Engineer: An aspartate sits on a helix just ahead of a run of leucine and valine side chains, putting a negative charge beside a greasy patch. That is our site on the response regulatory domain of the Candida albicans transcription factor SKN7, and the binder is a nanobody.

Target: HVLLVEDDNVCIQLCRKFLVKYGCSVTVVTDGLNAISTVEHTKYDLVLMDIVMPNLDGATATSVIRSFDTKTPIIAMTGNIEDNDLVTYLQNGMSDILAKPFTKDDLYAILSKHL

Starting nanobody: QVQLVESGGGLVQAGGSLRLSCAASGSISSALLMGWYRQAPGKQREVVATSSRDGKTKYADSVKGRFTISRDNDKNTVDLQMNNLKPEDTADYYCRAFYRASRNLFDDYWGQGTQVTVSS

Folding the sequences together gives this model.
């Protein structure tokens, strides 16, 4: 059971297709505030969290989630390749990084590693 | 590539101290993140402490003030000093080293773990 947090409809459709083909059940939310609420009320096996979103970015959302959930794998999806930013994501509580653009194989490697 | 070997685990009385050490077979100076994680029986693995390449440290709330992470880039070691241990700290403790391999690829190394048991 995977939570996909992403606001770009094209990315949502592609990621959902890949996740379903892998065998995941997928819930989609489109902003960081809804991601926090959803994780608080429902247990997921993995969260794919886009960093850049309107209202609340994924790194901030993750730090809030970590105040009540220290264990669920949360994977940063980001096009930002700057090392210092990646360190920030990891230290905010992200479990791993999925750099954009990514292939199906890149996504499946992340799923295999954390599920 | 890099191998991580943890040591220093064992049985200790509540209130006691242990120092865990993680020896890396290669350079840790370029690792984006070094960290200690733990897994209690029947639970998912959780973060305990992390150290960035620039020396910024973060701790789980449950261990703040009691645990200290330190790294020695010359010896390629990352240590976890654990003070005032509690029975809930009982777990297998794992060292992690996370590197950038390329733009989209990362090398994520984990040790085999060292067992810490805290008796009351």

Analyst: The structures are models, so every effect on binding is computed rather than measured. Numbering runs sequentially along each chain, without an antibody scheme.

Engineer: In the binder's CDR3, F98 rests on target L90 and I97, and F106 on target L86 and I97. Rate F98G with F106L for affinity.

Analyst: Strongly negative, the prediction says. No reliable pose emerges. Removing both rings probably leaves too little to cover the hydrophobic patch.

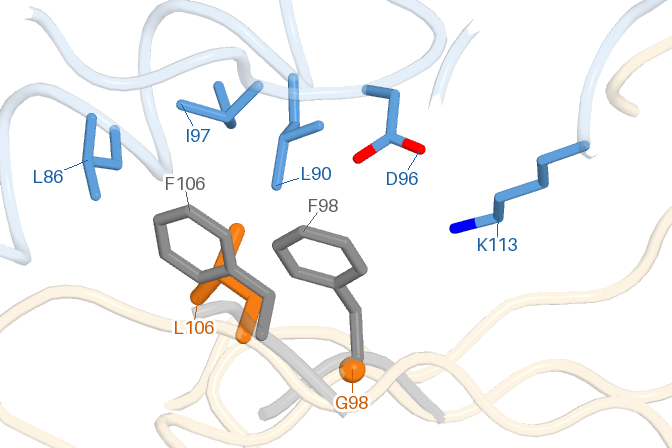
F106L and F98G laid onto the earlier pose near target L86, L90 and I97, with old side chains gray, new ones orange and target residues blue. Each close-up shows one of several predicted models, with close polar atoms joined by dashes; the text follows the consensus of the predictions, so the two can differ.

Engineer: Binder N104 lies against target A99. Is binding worse or better with N104R, plus F98L and F106Y at those same rings?

Analyst: Predicted worse. R104 reaches the target's I81 and P101 backbone, and Y106 hydrogen-bonds to its D96 and I97 backbone. But Y106 leaves target L86 and L98 only grazes target L90, so polar gains may not repay lost packing.

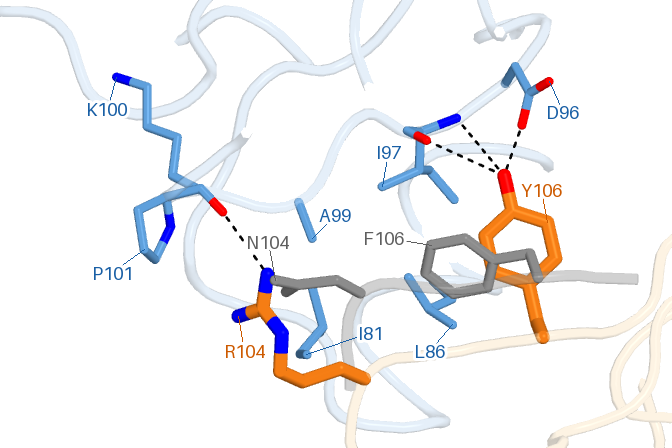
F106Y and N104R near target I81, D96, I97 and P101.

Engineer: Binder L33 in CDR1 touches target L90 and Q91. In CDR2, S52 brushes target V87 and Q91, and R53 forms a salt bridge with target D83. How does binding shift, if at all, with L33Y, S52P and R53Y?

Analyst: It hardly shifts in the model, so the starting design remains the current lead. Y33 keeps the leucine's partners, P52 packs closer, and Y53 lies along target D83, N84 and V87. That packing may offset the lost salt bridges, at R53 and framework E46.

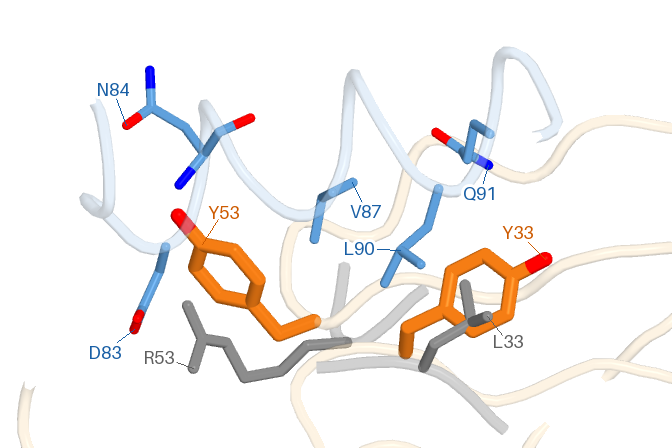
R53Y and L33Y near target D83, N84, V87, L90 and Q91.

Engineer: Binder T50 hydrogen-bonds to target Q91. Assess whether T50V, with L33F and F106R on the hydrophobic patch, damages binding.

Analyst: It does; predicted binding suffers badly, with no trustworthy pose. Valine lacks the hydroxyl and arginine brings charge to a greasy surface, so either could be responsible.

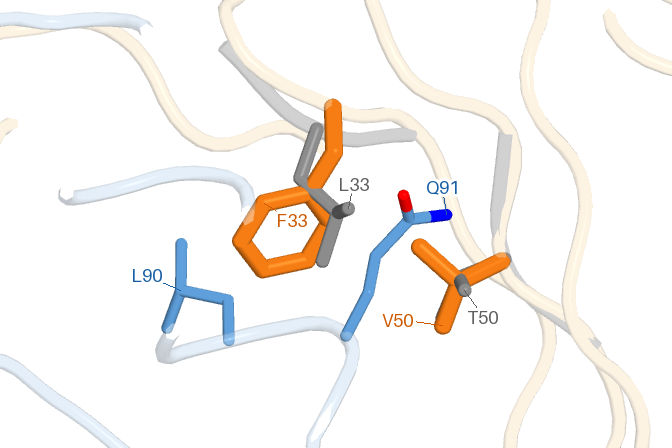
L33F and T50V laid onto the earlier pose near target L90 and Q91.

Engineer: Binder L32 touches target D83, while R100 pairs with that charge and bonds to the target's I81 backbone. Does binding survive L32F, T50S and R100W intact?

Analyst: No, it is expected to weaken sharply, and the pose is uncertain. Tryptophan cannot replace the salt bridge, though the other edits may contribute.

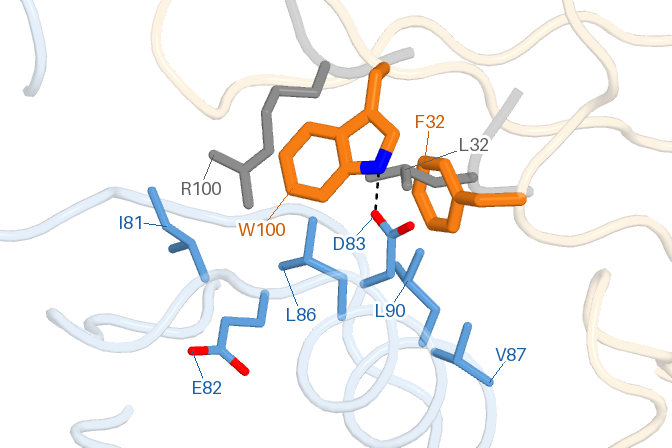
R100W and L32F near target I81, D83 and L86.

Engineer: Binder K58 leans on target Q91. Rate K58H, together with R100F and N104Y at the contacts with target D83 and A99.

Analyst: Very negative, most likely, with no convincing modelled pose. Again a ring replaces R100, hinting that its charge matters in this lead, but that edit is never alone.

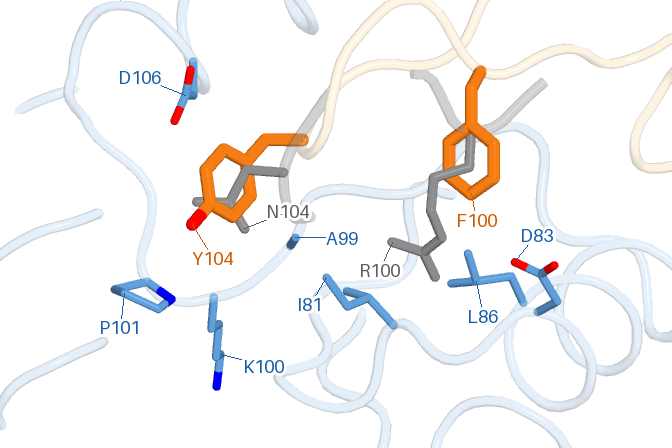
R100F and N104Y near target I81, D83 and A99.

Engineer: Binder L32, L33 and N104 still touch target D83, L90 with Q91, and A99, respectively. Is binding worse or better with L32V, L33I and N104A?

Analyst: Better, by prediction, and this becomes the current lead. The pose shifts: V32 meets target L86, and I33 covers target L86, V87 and L90. A104 bonds backbone to backbone with target A99 and nestles against target F102 and D106. Compact side chains may permit a closer fit, though the credit is shared.

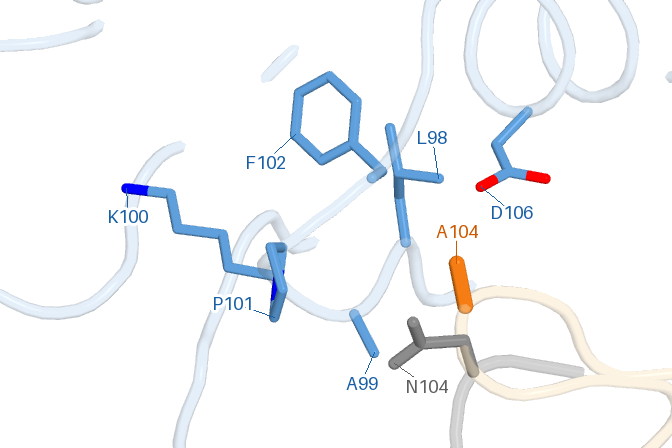
N104A near target A99, F102 and D106.

Engineer: In this pose binder K58 lies across target V87, T88 and Q91, hydrogen-bonding to T88. How does binding shift with K58L, plus I33E and A104S at those new contacts?

Analyst: Steeply downward in the model. S104 adds hydrogen bonds, but E33 retains only target V87 and L58 loses target T88. A carboxylate facing leucines is a plausible cost.

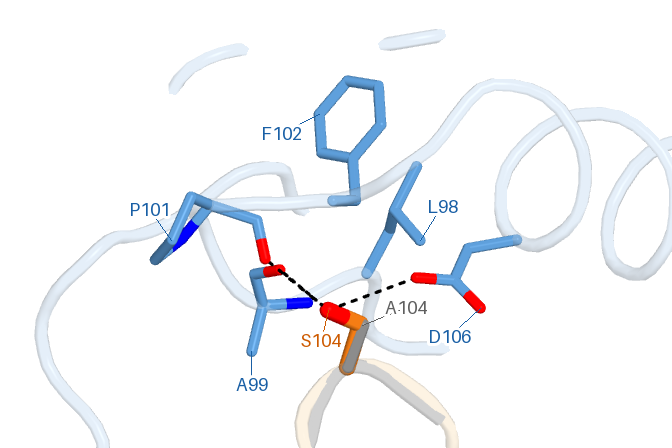
A104S near target A99, P101, F102 and D106.

Engineer: Binder K56 touches target N84, and A104 holds target A99. Assess whether K56R with A104P damages binding.

Analyst: It does; predicted binding suffers. R56 hydrogen-bonds to target N84, and P104 keeps the backbone bond while adding target L98. Yet I33 leaves target L86 and T50 loses its backbone bond to target Q91, suggesting a disturbed fit elsewhere.

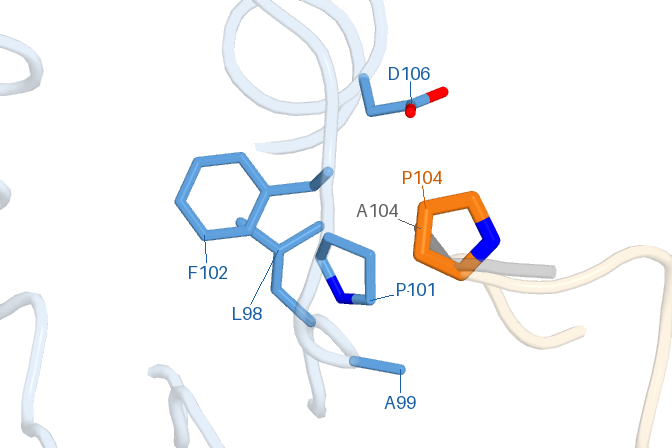
A104P near target L98, A99, F102 and D106.

Engineer: Binder D54 in CDR2 sits close to target D83, and A101 in CDR3 has no steady contact. Does binding survive D54G and A101R intact?

Analyst: Yes, and it is predicted to improve, so both edits enter the current lead. G54 makes a backbone hydrogen bond to target D83, while R101 finds no steady partner. Relief of repulsion between aspartates is the likely reason, although D54G is not isolated.

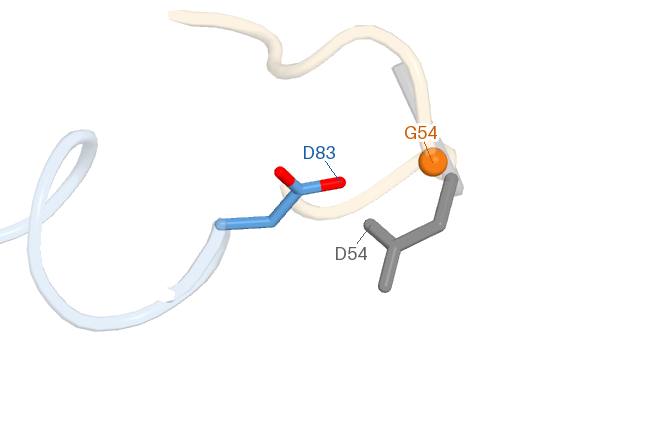
D54G near target D83.

Engineer: Binder K58 still bonds to target T88, and R103 skims target A99 and P101. Rate K58H with R103L.

Analyst: Negative, according to the model. H58 keeps the lysine's contacts and L103 grazes target A99, which explains little. Framework V48 does lose a backbone bond to target Q91.

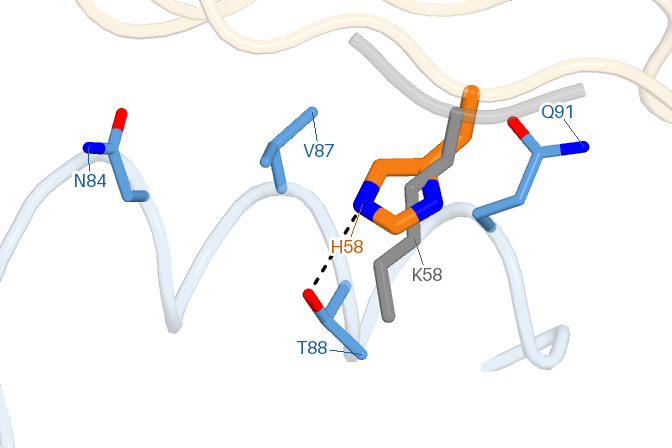
K58H near target V87, T88 and Q91.

Engineer: Binder T50 now packs against target V87 and bonds to target Q91 through backbone and side chain. S52 hydrogen-bonds to target D83. Is binding worse or better with T50S and S52R?

Analyst: Much worse, as computed. S50 only skims its partners, and R52 spreads over target D83, N84 and V87 without a salt bridge. V48 also lets go of target Q91. Losing threonine's methyl or adding arginine's bulk may unseat this region.

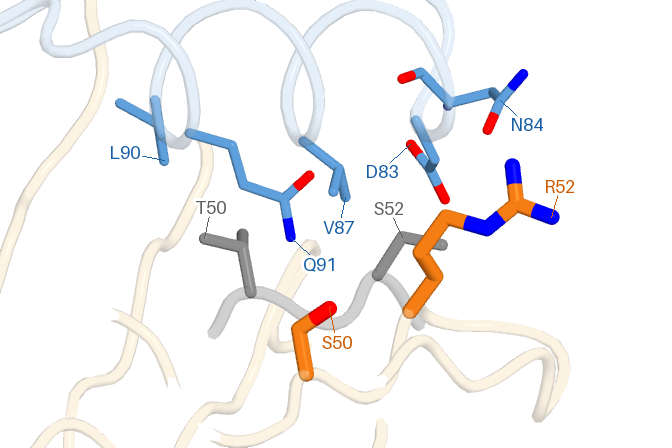
S52R and T50S near target D83, N84, V87 and Q91.

Engineer: Binder R53 now only brushes target D83, beside the G54 backbone bond. How does binding shift with R53K and G54S?

Analyst: No real shift is predicted, and the current lead stays. K53 remains peripheral, while S54 keeps the backbone bond and adds another to target D83. A small neutral residue seems sufficient there.

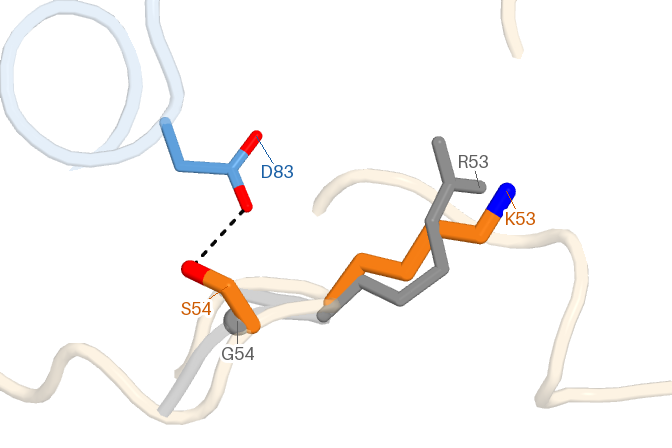
G54S and R53K near target D83.

Engineer: Binder F106 covers target L86 and I97, with a backbone bond to target K113. Assess whether F106K, with R53N and G54L beside target D83, damages binding.

Analyst: It does, severely in the prediction, leaving no dependable pose. Lysine probably suits the hydrophobic patch poorly, and leucine may crowd position 54.

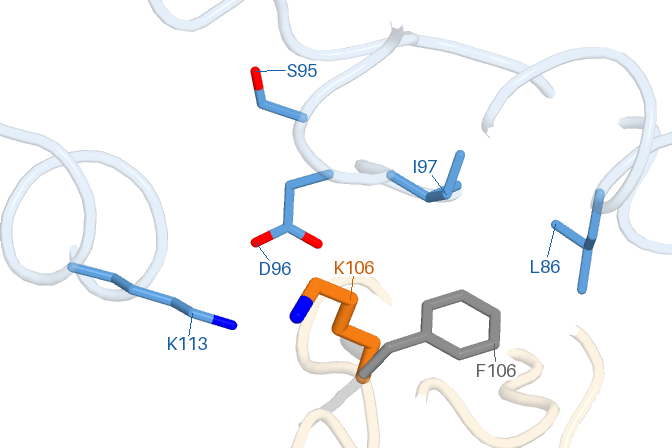
F106K near target L86, I97 and K113.

Engineer: Binder K56 and A104 still meet target N84 and A99. Does binding survive K56R and A104P intact on the current lead?

Analyst: No, modelled binding weakens greatly. P104 again adds target L98, but R56 makes only glancing contact. Both V48 and T50 lose their backbone bonds to target Q91, which probably outweighs the added packing.

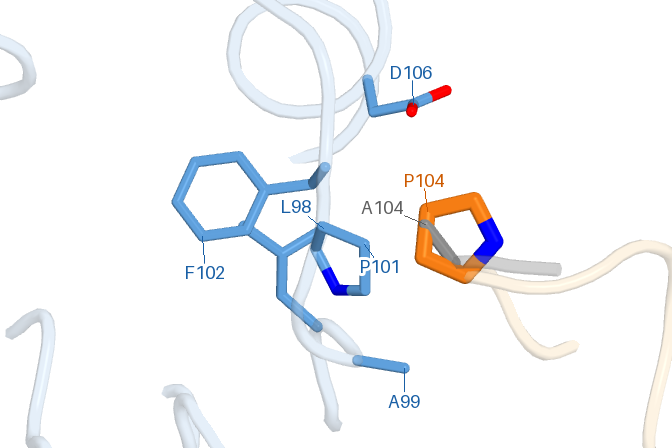
A104P near target L98, A99, F102 and D106.

Engineer: Binder K58 bonds to target T88, Y59 grazes target Q91, and L105 touches target D106 and I110. Rate K58Y, Y59A and L105Y.

Analyst: Negative, most likely, on the prediction. A59 stays marginal and Y105 gains target A109 and K113. However, Y58 drops the bond to target T88 and V48 its bond to target Q91, which may account for the decline.

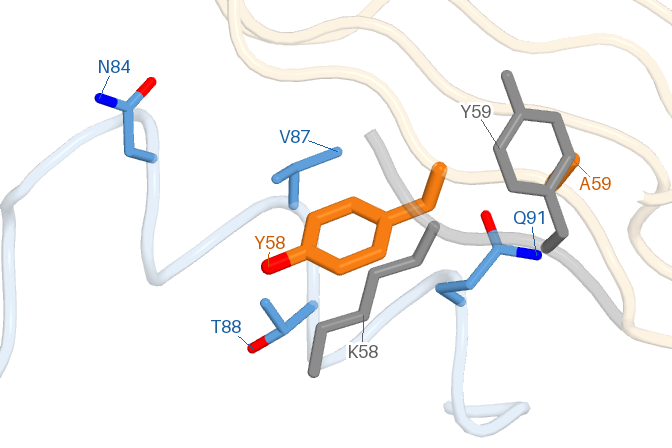
K58Y and Y59A near target V87, T88 and Q91.

Engineer: Which design comes out best overall?

Analyst: The one carrying L32V, L33I, D54G, A101R and N104A. It is predicted to bind far better than the start, with moderate confidence in its interface.

Final nanobody: QVQLVESGGGLVQAGGSLRLSCAASGSISSAVIMGWYRQAPGKQREVVATSSRGGKTKYADSVKGRFTISRDNDKNTVDLQMNNLKPEDTADYYCRAFYRRSRALFDDYWGQGTQVTVSS

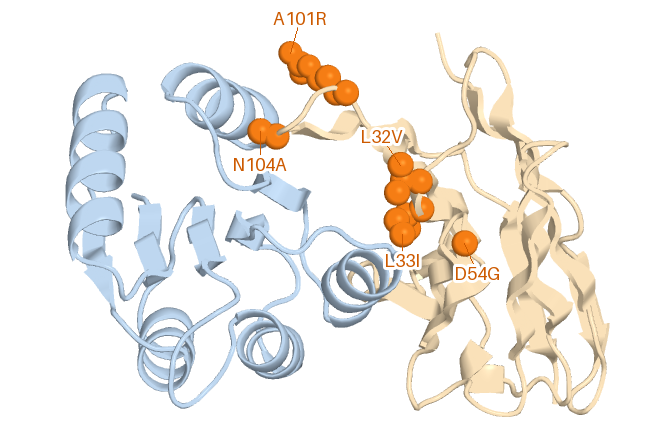
The final complex, with target pale blue, binder pale orange and side chains that differ from the start as orange spheres.

Engineer: What does this target want from a binder?

Analyst: The predictions favor hydrophobic cover for target L86, V87, L90 and I97, supplied by binder I33, F98 and F106. They favor T50 and the V48 backbone bonding to target Q91, and K58 reaching target T88. Near target D83 they favor serine at binder 52 and glycine or serine at 54. Alanine at binder 104 fits against target A99 and F102, and binder D108 pairs with target K113.

They disfavor charges on the hydrophobic patch, an acid beside target D83, shrinking the two phenylalanines, and extra contacts that cost the backbone bonds to target Q91. Since every variant combines edits, each single-residue preference remains an inference.